# Designing a nanobody against a DUF4926 protein

The target is a DUF4926 domain-containing protein from Eubacteriales.

Target sequence: MYYKQVMLYAVRTPCGEDVIEGEFVGVRTKSGNEYYGILYDVGSEELKVVVVTDSDKEVSIKYSDIESLSPESKDF

Starting nanobody, numbered sequentially along the chain: QVQLQESGGGLVQAGGSLRLSCAASGSDLNLIAEGWYRQAPGKLRELVAAIFRNGTIKYADSVKGRFTISRDNAKNTVYLQMNSLKAEDTAVYYCNAIKKDDYGADVYWGQGTQVTVSS

Modelled complex:
Amino acid sequence: MYYKQVMLYAVRTPCGEDVIEGEFVGVRTKSGNEYYGILYDVGSEELKVVVVTDSDKEVSIKYSDIESLSPESKDF
Amino acid sequence: QVQLQESGGGLVQAGGSLRLSCAASGSDLNLIAEGWYRQAPGKLRELVAAIFRNGTIKYADSVKGRFTISRDNAKNTVYLQMNSLKAEDTAVYYCNAIKKDDYGADVYWGQGTQVTVSS
């Protein structure tokens, strides 16, 4: 057993809230899609989510397409 | 590179219990989230339970109060204790892990373990 430094990226919302990789999130897109799942990759132009239930296991969402992003407290 | 190996599935009577295990192996096991998903025939895969690096735990409403997820950090193993099993819990259960490094994130899935609940 040992301690190890890790780095997690966060996305800062327009309201100033930081949402960190590894959090359970809800994402609503400008086209009206809703995704719920685990935020696992915060990139420069998009983020990626392992979705809770869907035909797709993982989705990528460009920041330009995001209507809202929030940490979700809802159990699923 | 991470490998996930599930075990503990099988046939169990309704009302019974099973404990699933997911052992992670590989280099640099910096996992930010781990969990269990399940898929029944003809249905979409669904989240059952997840455990995060900070100890936060999430459950699907259908299993809350019956299932418990836990992690043994020394063994790099995640467990799913399933109590009061019902026929609708019959599914293939998949272990999932998310690893984050400086260059991006990777998602890993196990091969799945069958859980069958008989009445």

All structures and binding effects described here are computed predictions, not measurements.

## Trial 1

Is predicted binding diminished in the Ile32Val + Ile98Thr variant?

Yes, it is diminished, and the starting design remains the incumbent, the best so far. Binder position 32 in CDR1 loses a carbon, while position 98 in CDR3 becomes smaller and more polar. Neither design can be placed reliably on the target, so contacts cannot explain the result.

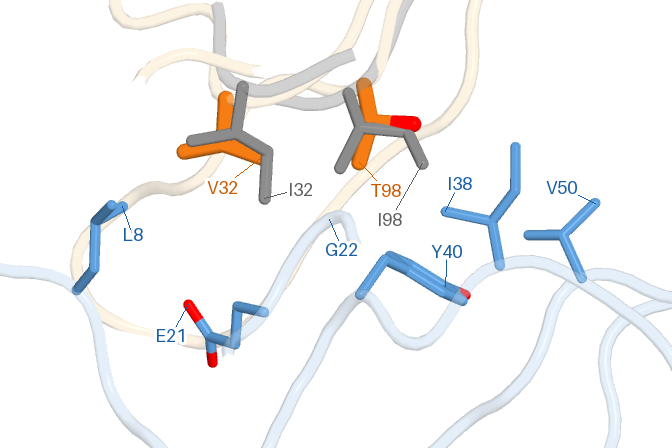
Ile32Val + Ile98Thr, with old side chains in gray, new ones in orange, and target residues including Glu21, Ile38 and Tyr40 in blue. Each close-up shows one of several predicted models, with close polar atoms joined by dashes; the discussion ignores those that don't recur across predictions.

## Trial 2

Could you say whether Ile32Ala + Phe52Leu is a favourable change for binding?

It is predicted to be unfavourable. The binder gives up most of a hydrophobic side chain in CDR1 and trades an aromatic ring for a branched chain in CDR2. Its placement stays uncertain, and this trial alone cannot separate the two mutations.

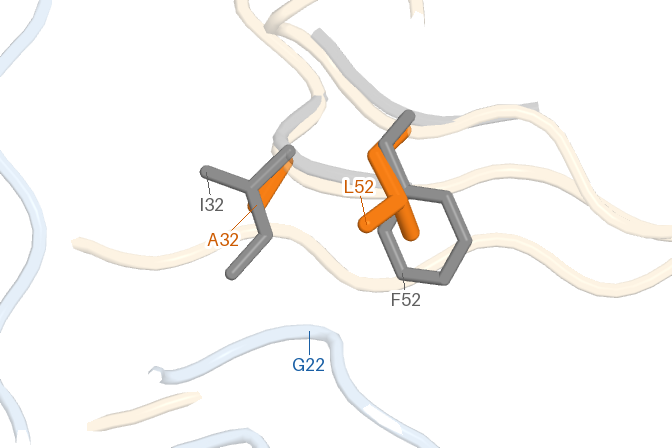
Ile32Ala + Phe52Leu near target Gly22, with the old binder laid onto the new pose.

## Trial 3

Does Gly104Ser enhance binding to the target?

No, it reduces predicted binding. Serine adds a hydroxyl and restricts the backbone more than glycine does, which might hinder CDR3, but there is no dependable complex against which to check that idea.

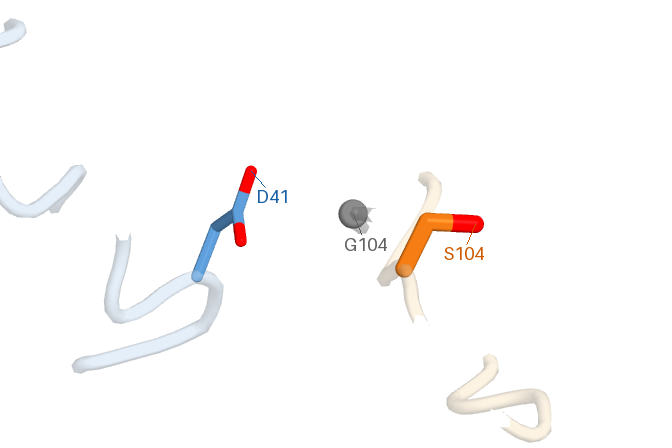
Gly104Ser, shown with target Asp41.

## Trial 4

Does Asn30Glu + Ile32Tyr favour or disfavour binding?

It disfavours binding in the prediction. The mutations put a negative charge and a large aromatic ring into the binder's CDR1. No convincing binding arrangement emerges, so the cause remains open.

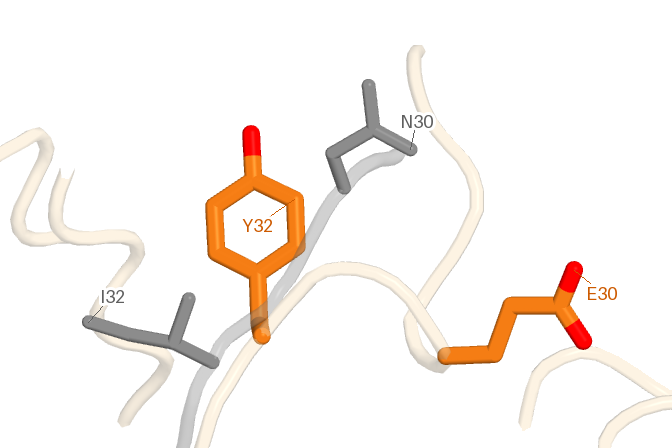
Asn30Glu + Ile32Tyr, with the old binder laid onto the new pose and no target residue close enough to draw.

## Trial 5

Would Phe52Leu alone be a step backward for this binder?

No, it is a large predicted step forward, and it becomes the incumbent. The binder now takes a credible position, with its Leu52 resting against target Phe24 and Ile38. These strand residues offer a hydrophobic patch that leucine may fit better than a rigid phenyl ring does.

The variant in trial 2 differs from this one only by Ile32Ala, so trimming binder Ile32 to alanine more than cancels the benefit.

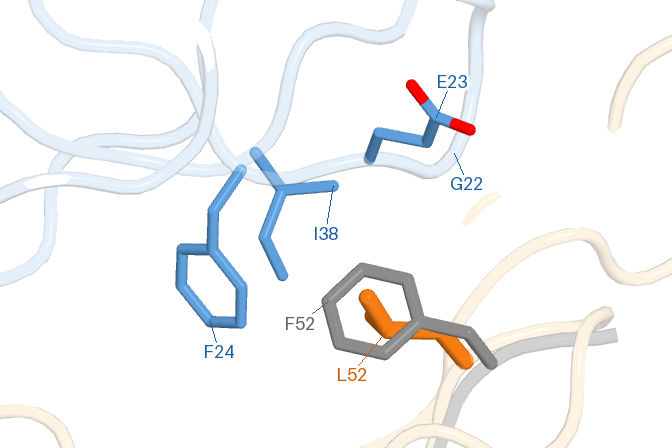
Phe52Leu, shown with target Gly22, Glu23, Phe24 and Ile38.

## Trial 6

Is binding diminished in the Ala50Ile + Leu52Ala + Val107Thr variant?

Yes, modelled binding is diminished. Binder Ala50 only grazes target Phe24 and Ile38, whereas Ile50 packs against target Phe24 and Val52. However, binder Ala52 keeps Phe24 and loses Ile38, and Thr107 does not sustain valine's contacts with target Tyr40, Val50 and Glu58.

The binder also shifts, and its Ile32 leaves target Glu21. Lost hydrophobic packing plausibly outweighs the gains, though no single mutation can be blamed.

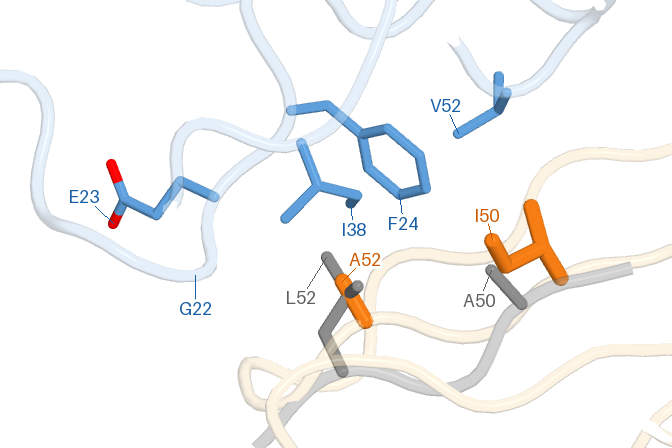
Ala50Ile + Leu52Ala, shown with target residues including Phe24, Ile38 and Val52.

## Trial 7

Is Lys100Val a favourable change for binding the target?

No, it is predicted to be strongly unfavourable. In the incumbent, Lys100 in CDR3 lies against target Leu8 and forms salt bridges with target Glu21 and Asp41. Valine has neither the reach nor the charge for that role, and the variant has no reliable placement. This acidic site appears to need a long, positive side chain.

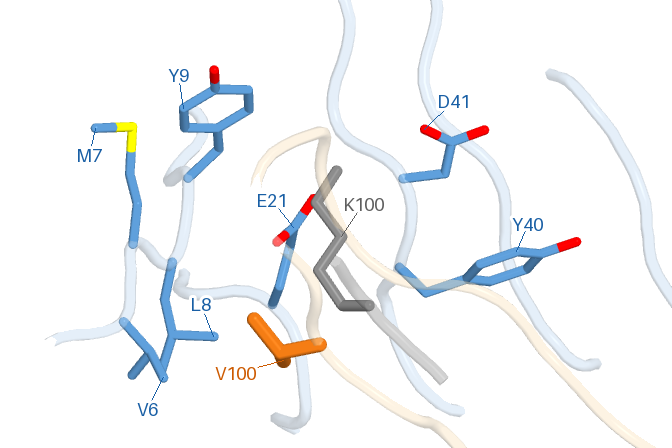
Lys100Val, shown with target residues including Leu8, Glu21 and Asp41.

## Trial 8

Does Arg53Leu + Lys58Gly + Val107Tyr enhance binding?

No, it sharply reduces predicted binding. Beforehand, binder Arg53 touches target Leu8, Lys58 lies on target Phe24 and pairs with Glu72, and Val107 sits against target Tyr40, Val50 and Glu58. Afterwards, the complex cannot be modelled with confidence. Removing two positive charges near an acidic target could be responsible, as could crowding by the tyrosine.

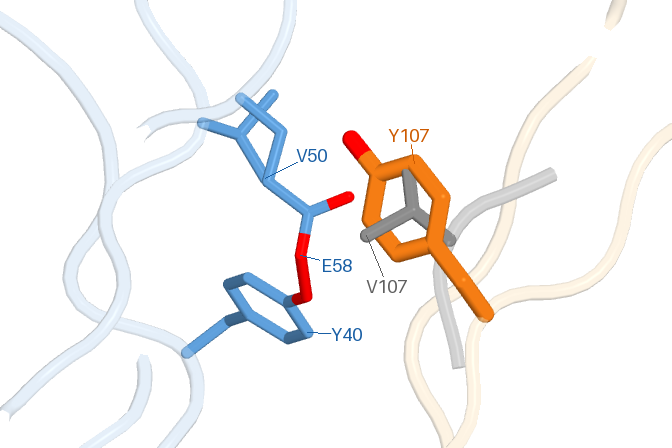
Val107Tyr, shown with target Tyr40, Val50 and Glu58.

## Trial 9

Does Ile32Val + Ala50Glu + Leu52Gly favour or disfavour binding?

It strongly disfavours predicted binding, and no trustworthy pose remains. The mutations shorten binder Ile32, which contacts target Glu21 and Gly22, and remove the leucine that covers target Phe24 and Ile38. They also put a carboxylate at binder position 50, beside that same hydrophobic pair. Less packing and a poorly accommodated charge are both plausible causes.

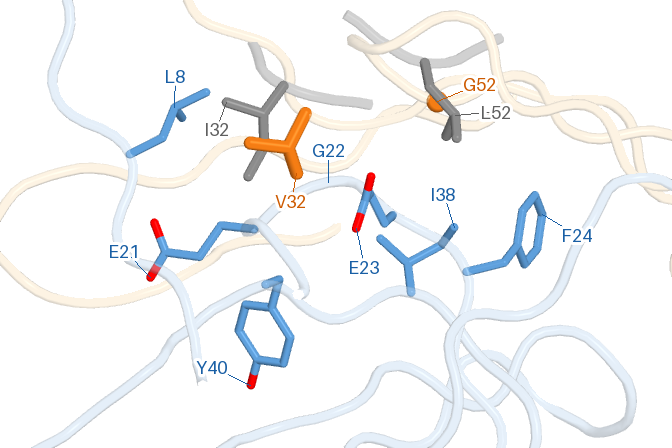
Ile32Val + Leu52Gly, shown with target residues including Glu21, Gly22, Phe24 and Ile38.

## Trial 10

Would Leu52Lys + Ala105Asp be a step backward?

Yes, computed binding worsens greatly, and the binder's position becomes uncertain. Lysine brings a charge to the spot where leucine meets target Phe24 and Ile38. In CDR3, binder Ala105 fits against target Tyr40 and Asp41, so aspartate there would face a like charge. Either mismatch could be costly.

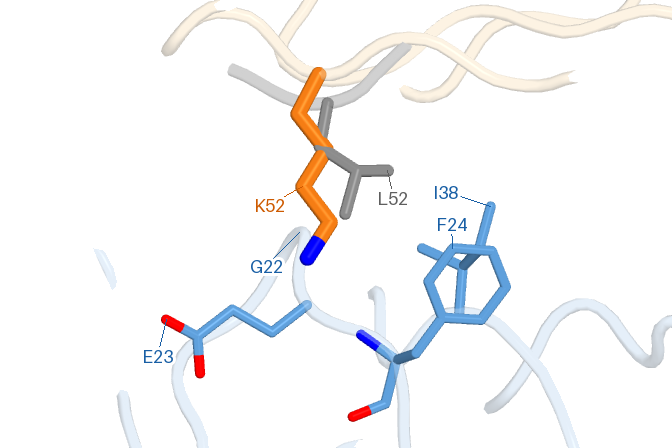
Leu52Lys near target Phe24 and Ile38, with the variant laid onto the earlier design's pose.

## Trial 11

Is binding diminished in the Leu52Gly + Asn54His + Lys58Asp variant?

Yes, it is predicted to be diminished. Binder Gly52 merely brushes target Gly22 and Phe24, and His54 loses asparagine's faint contact with target Glu23. Binder Asp58 stays on Phe24, exchanges the salt bridge to target Glu72 for one to Lys74, and hydrogen-bonds to Tyr36.

Elsewhere, binder Lys100 loses its salt bridge to target Asp41, and binder Trp109 leaves target Val50. The new polar contacts apparently do not make up for these losses.

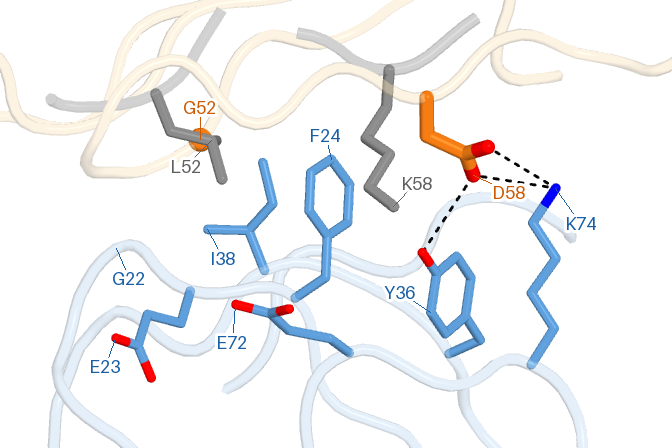
Leu52Gly + Lys58Asp, shown with target residues including Phe24, Tyr36, Glu72 and Lys74.

## Trial 12

Could you say whether Arg53Thr + Lys100Arg is a favourable change?

Yes, it is predicted to be favourable, and both mutations join Phe52Leu in the incumbent. In place of arginine's contact with target Leu8, binder Thr53 hydrogen-bonds to the backbone of target Glu21 and Gly22, and its own backbone pairs with Gly22. Binder Arg100 keeps the salt bridges to target Glu21 and Asp41 while packing against Tyr9.

Binder Asn54 also gains a hydrogen bond to target Glu23, although Leu47 and Leu52 lose contact with target Phe24. Closer hydrogen bonding by CDR2 may explain the gain, but neither mutation is tested alone.

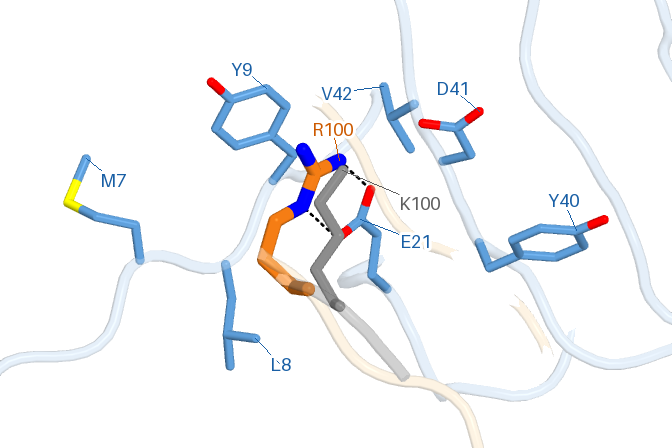
Lys100Arg, shown with target residues including Tyr9, Glu21 and Asp41.

## Trial 13

Does Leu52Tyr + Asn54Gly enhance binding?

No, it greatly reduces predicted binding and leaves no dependable pose. Binder Leu52, which touches target Ile38, becomes a bulky aromatic, and position 54 loses the side chain that bonds to target Glu23. The earlier result with Phe52 suggests that a ring fits poorly here, though the glycine may also contribute.

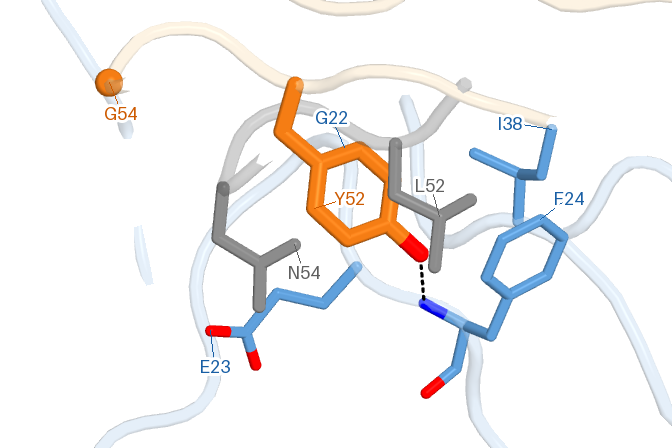
Leu52Tyr + Asn54Gly, shown with target Gly22, Glu23, Phe24 and Ile38.

## Trial 14

Does Ala33Tyr + Thr53Ala + Asn54Ser favour or disfavour binding?

It favours predicted binding, and all three mutations enter the incumbent. In CDR1, Ala33 touches target Gly22, whereas Tyr33 reaches target Ile38. Binder Ala53 gives up threonine's side-chain hydrogen bonds but keeps the backbone pairing with Gly22 and adds a backbone bond to target Glu23. Binder Ser54 bonds to Glu23 through both hydroxyl and backbone.

Binder Leu52 moves off Ile38 to lie against Glu23 and Phe24, Leu47 regains Phe24, and binder Tyr37 bonds to the backbone of target Val51. The small residues may let CDR2 settle around Glu23 while tyrosine covers the hydrophobic patch, but their separate shares are unknown.

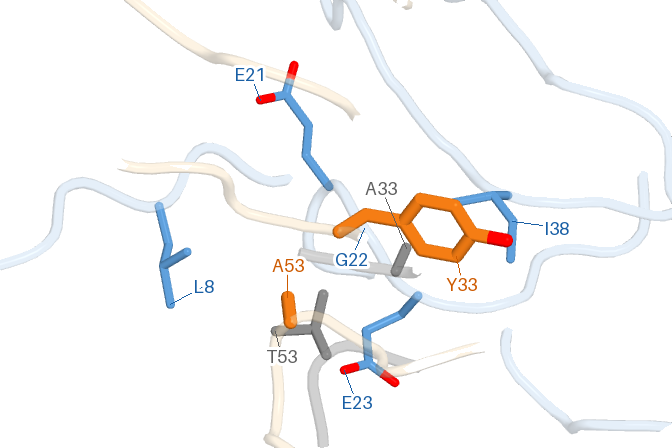
Ala33Tyr + Thr53Ala, shown with target residues including Gly22, Glu23 and Ile38.

## Trial 15

Would Tyr33Glu + Ala53Ile be a step backward?

Yes, predicted binding becomes much worse. Binder Glu33 still touches target Ile38, but offers a charged group where tyrosine offers a ring. Binder Ile53 contacts target Leu8 and Gly22 without alanine's backbone hydrogen bonds to Gly22 and Glu23.

In the framework, Tyr37 loses its bond to target Val51 as Arg45 gains bonds to target Ser55. Charge against a nonpolar residue and disrupted CDR2 bonding are both likely contributors.

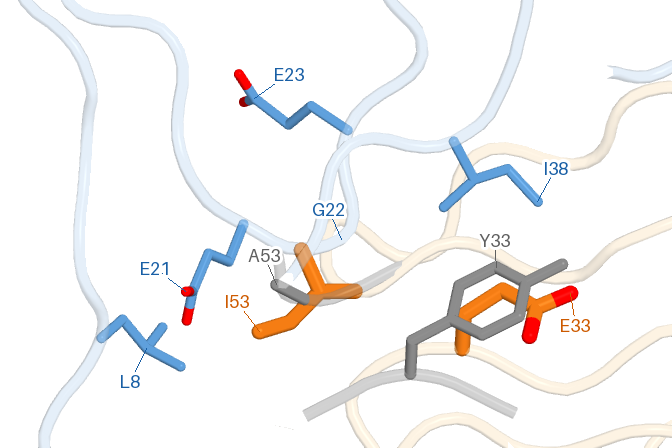
Tyr33Glu + Ala53Ile, shown with target residues including Leu8, Gly22, Glu23 and Ile38.

## Trial 16

Is binding diminished in the Leu52Ile + Asp102Ala variant?

Yes, computed binding is greatly diminished. Binder Ile52 contacts target Glu23 and Phe24 just as leucine does. In CDR3, Asp102 scarcely reaches target Tyr9, while Ala102 bonds to it through its backbone.

Binder Arg100 gains a salt bridge to target Asp41, but Ala53 loses its bond to Glu23 and Ala105 leaves target Tyr40. These modest changes do not readily explain so large a drop.

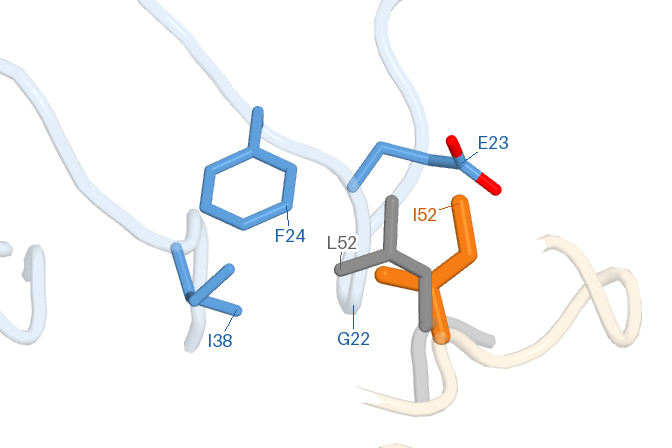
Leu52Ile, shown with target Gly22, Glu23, Phe24 and Ile38.

## Trial 17

Is Ala105His a favourable change for binding the target?

No, it is predicted to be highly unfavourable. Binder Ala105 nestles against target Tyr40 and Asp41, with a backbone hydrogen bond to Asp41. With histidine, the binder can no longer be placed confidently. As this is the only mutation, the site probably lacks room for the ring.

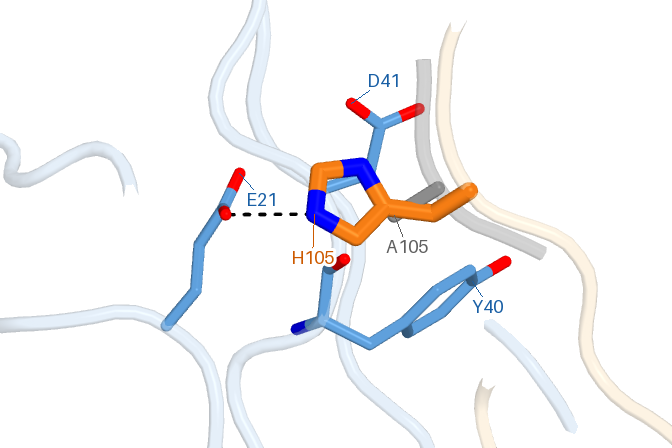
Ala105His, shown with target Glu21, Tyr40 and Asp41.

## Which design comes out best?

The design from trial 14 does, with far better predicted binding than the start and a moderately confident interface. Relative to the starting nanobody, it carries Ala33Tyr + Phe52Leu + Arg53Ala + Asn54Ser + Lys100Arg.

Final sequence: QVQLQESGGGLVQAGGSLRLSCAASGSDLNLIYEGWYRQAPGKLRELVAAILASGTIKYADSVKGRFTISRDNAKNTVYLQMNSLKAEDTAVYYCNAIKRDDYGADVYWGQGTQVTVSS

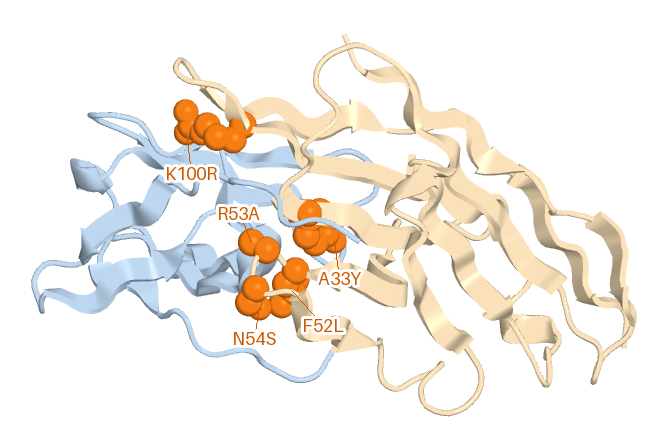
The whole final complex, with the target pale blue, the binder pale orange, and side chains that differ from the start as orange spheres.

## What does this target want from a binder?

The predictions favour well-fitted hydrophobic side chains around target Phe24 and Ile38. Leucine at binder position 52 has the clearest support, with Ile32 retained beside target Glu21. They also favour the combination of Tyr33 on Ile38 with small Ala53 and Ser54, which hydrogen-bond along target Gly22 and Glu23.

In CDR3, they favour a long positive residue at 100 near target Glu21 and Asp41, and a small one at 105. Binder Ile98, Val107 and framework Trp109 cover target Ile38, Tyr40 and Val50. Framework Tyr37 and Leu47 bond to the target backbone at Val51 and Val52, although no trial mutates them.

The predictions argue most directly against Phe52, Ala32, Val100 and His105 in the binder. Combined mutations suggest also avoiding other replacements for Leu52, acidic residues at 33, 50 or 105, large hydrophobic residues at 53, and polar or bulky ones at 107.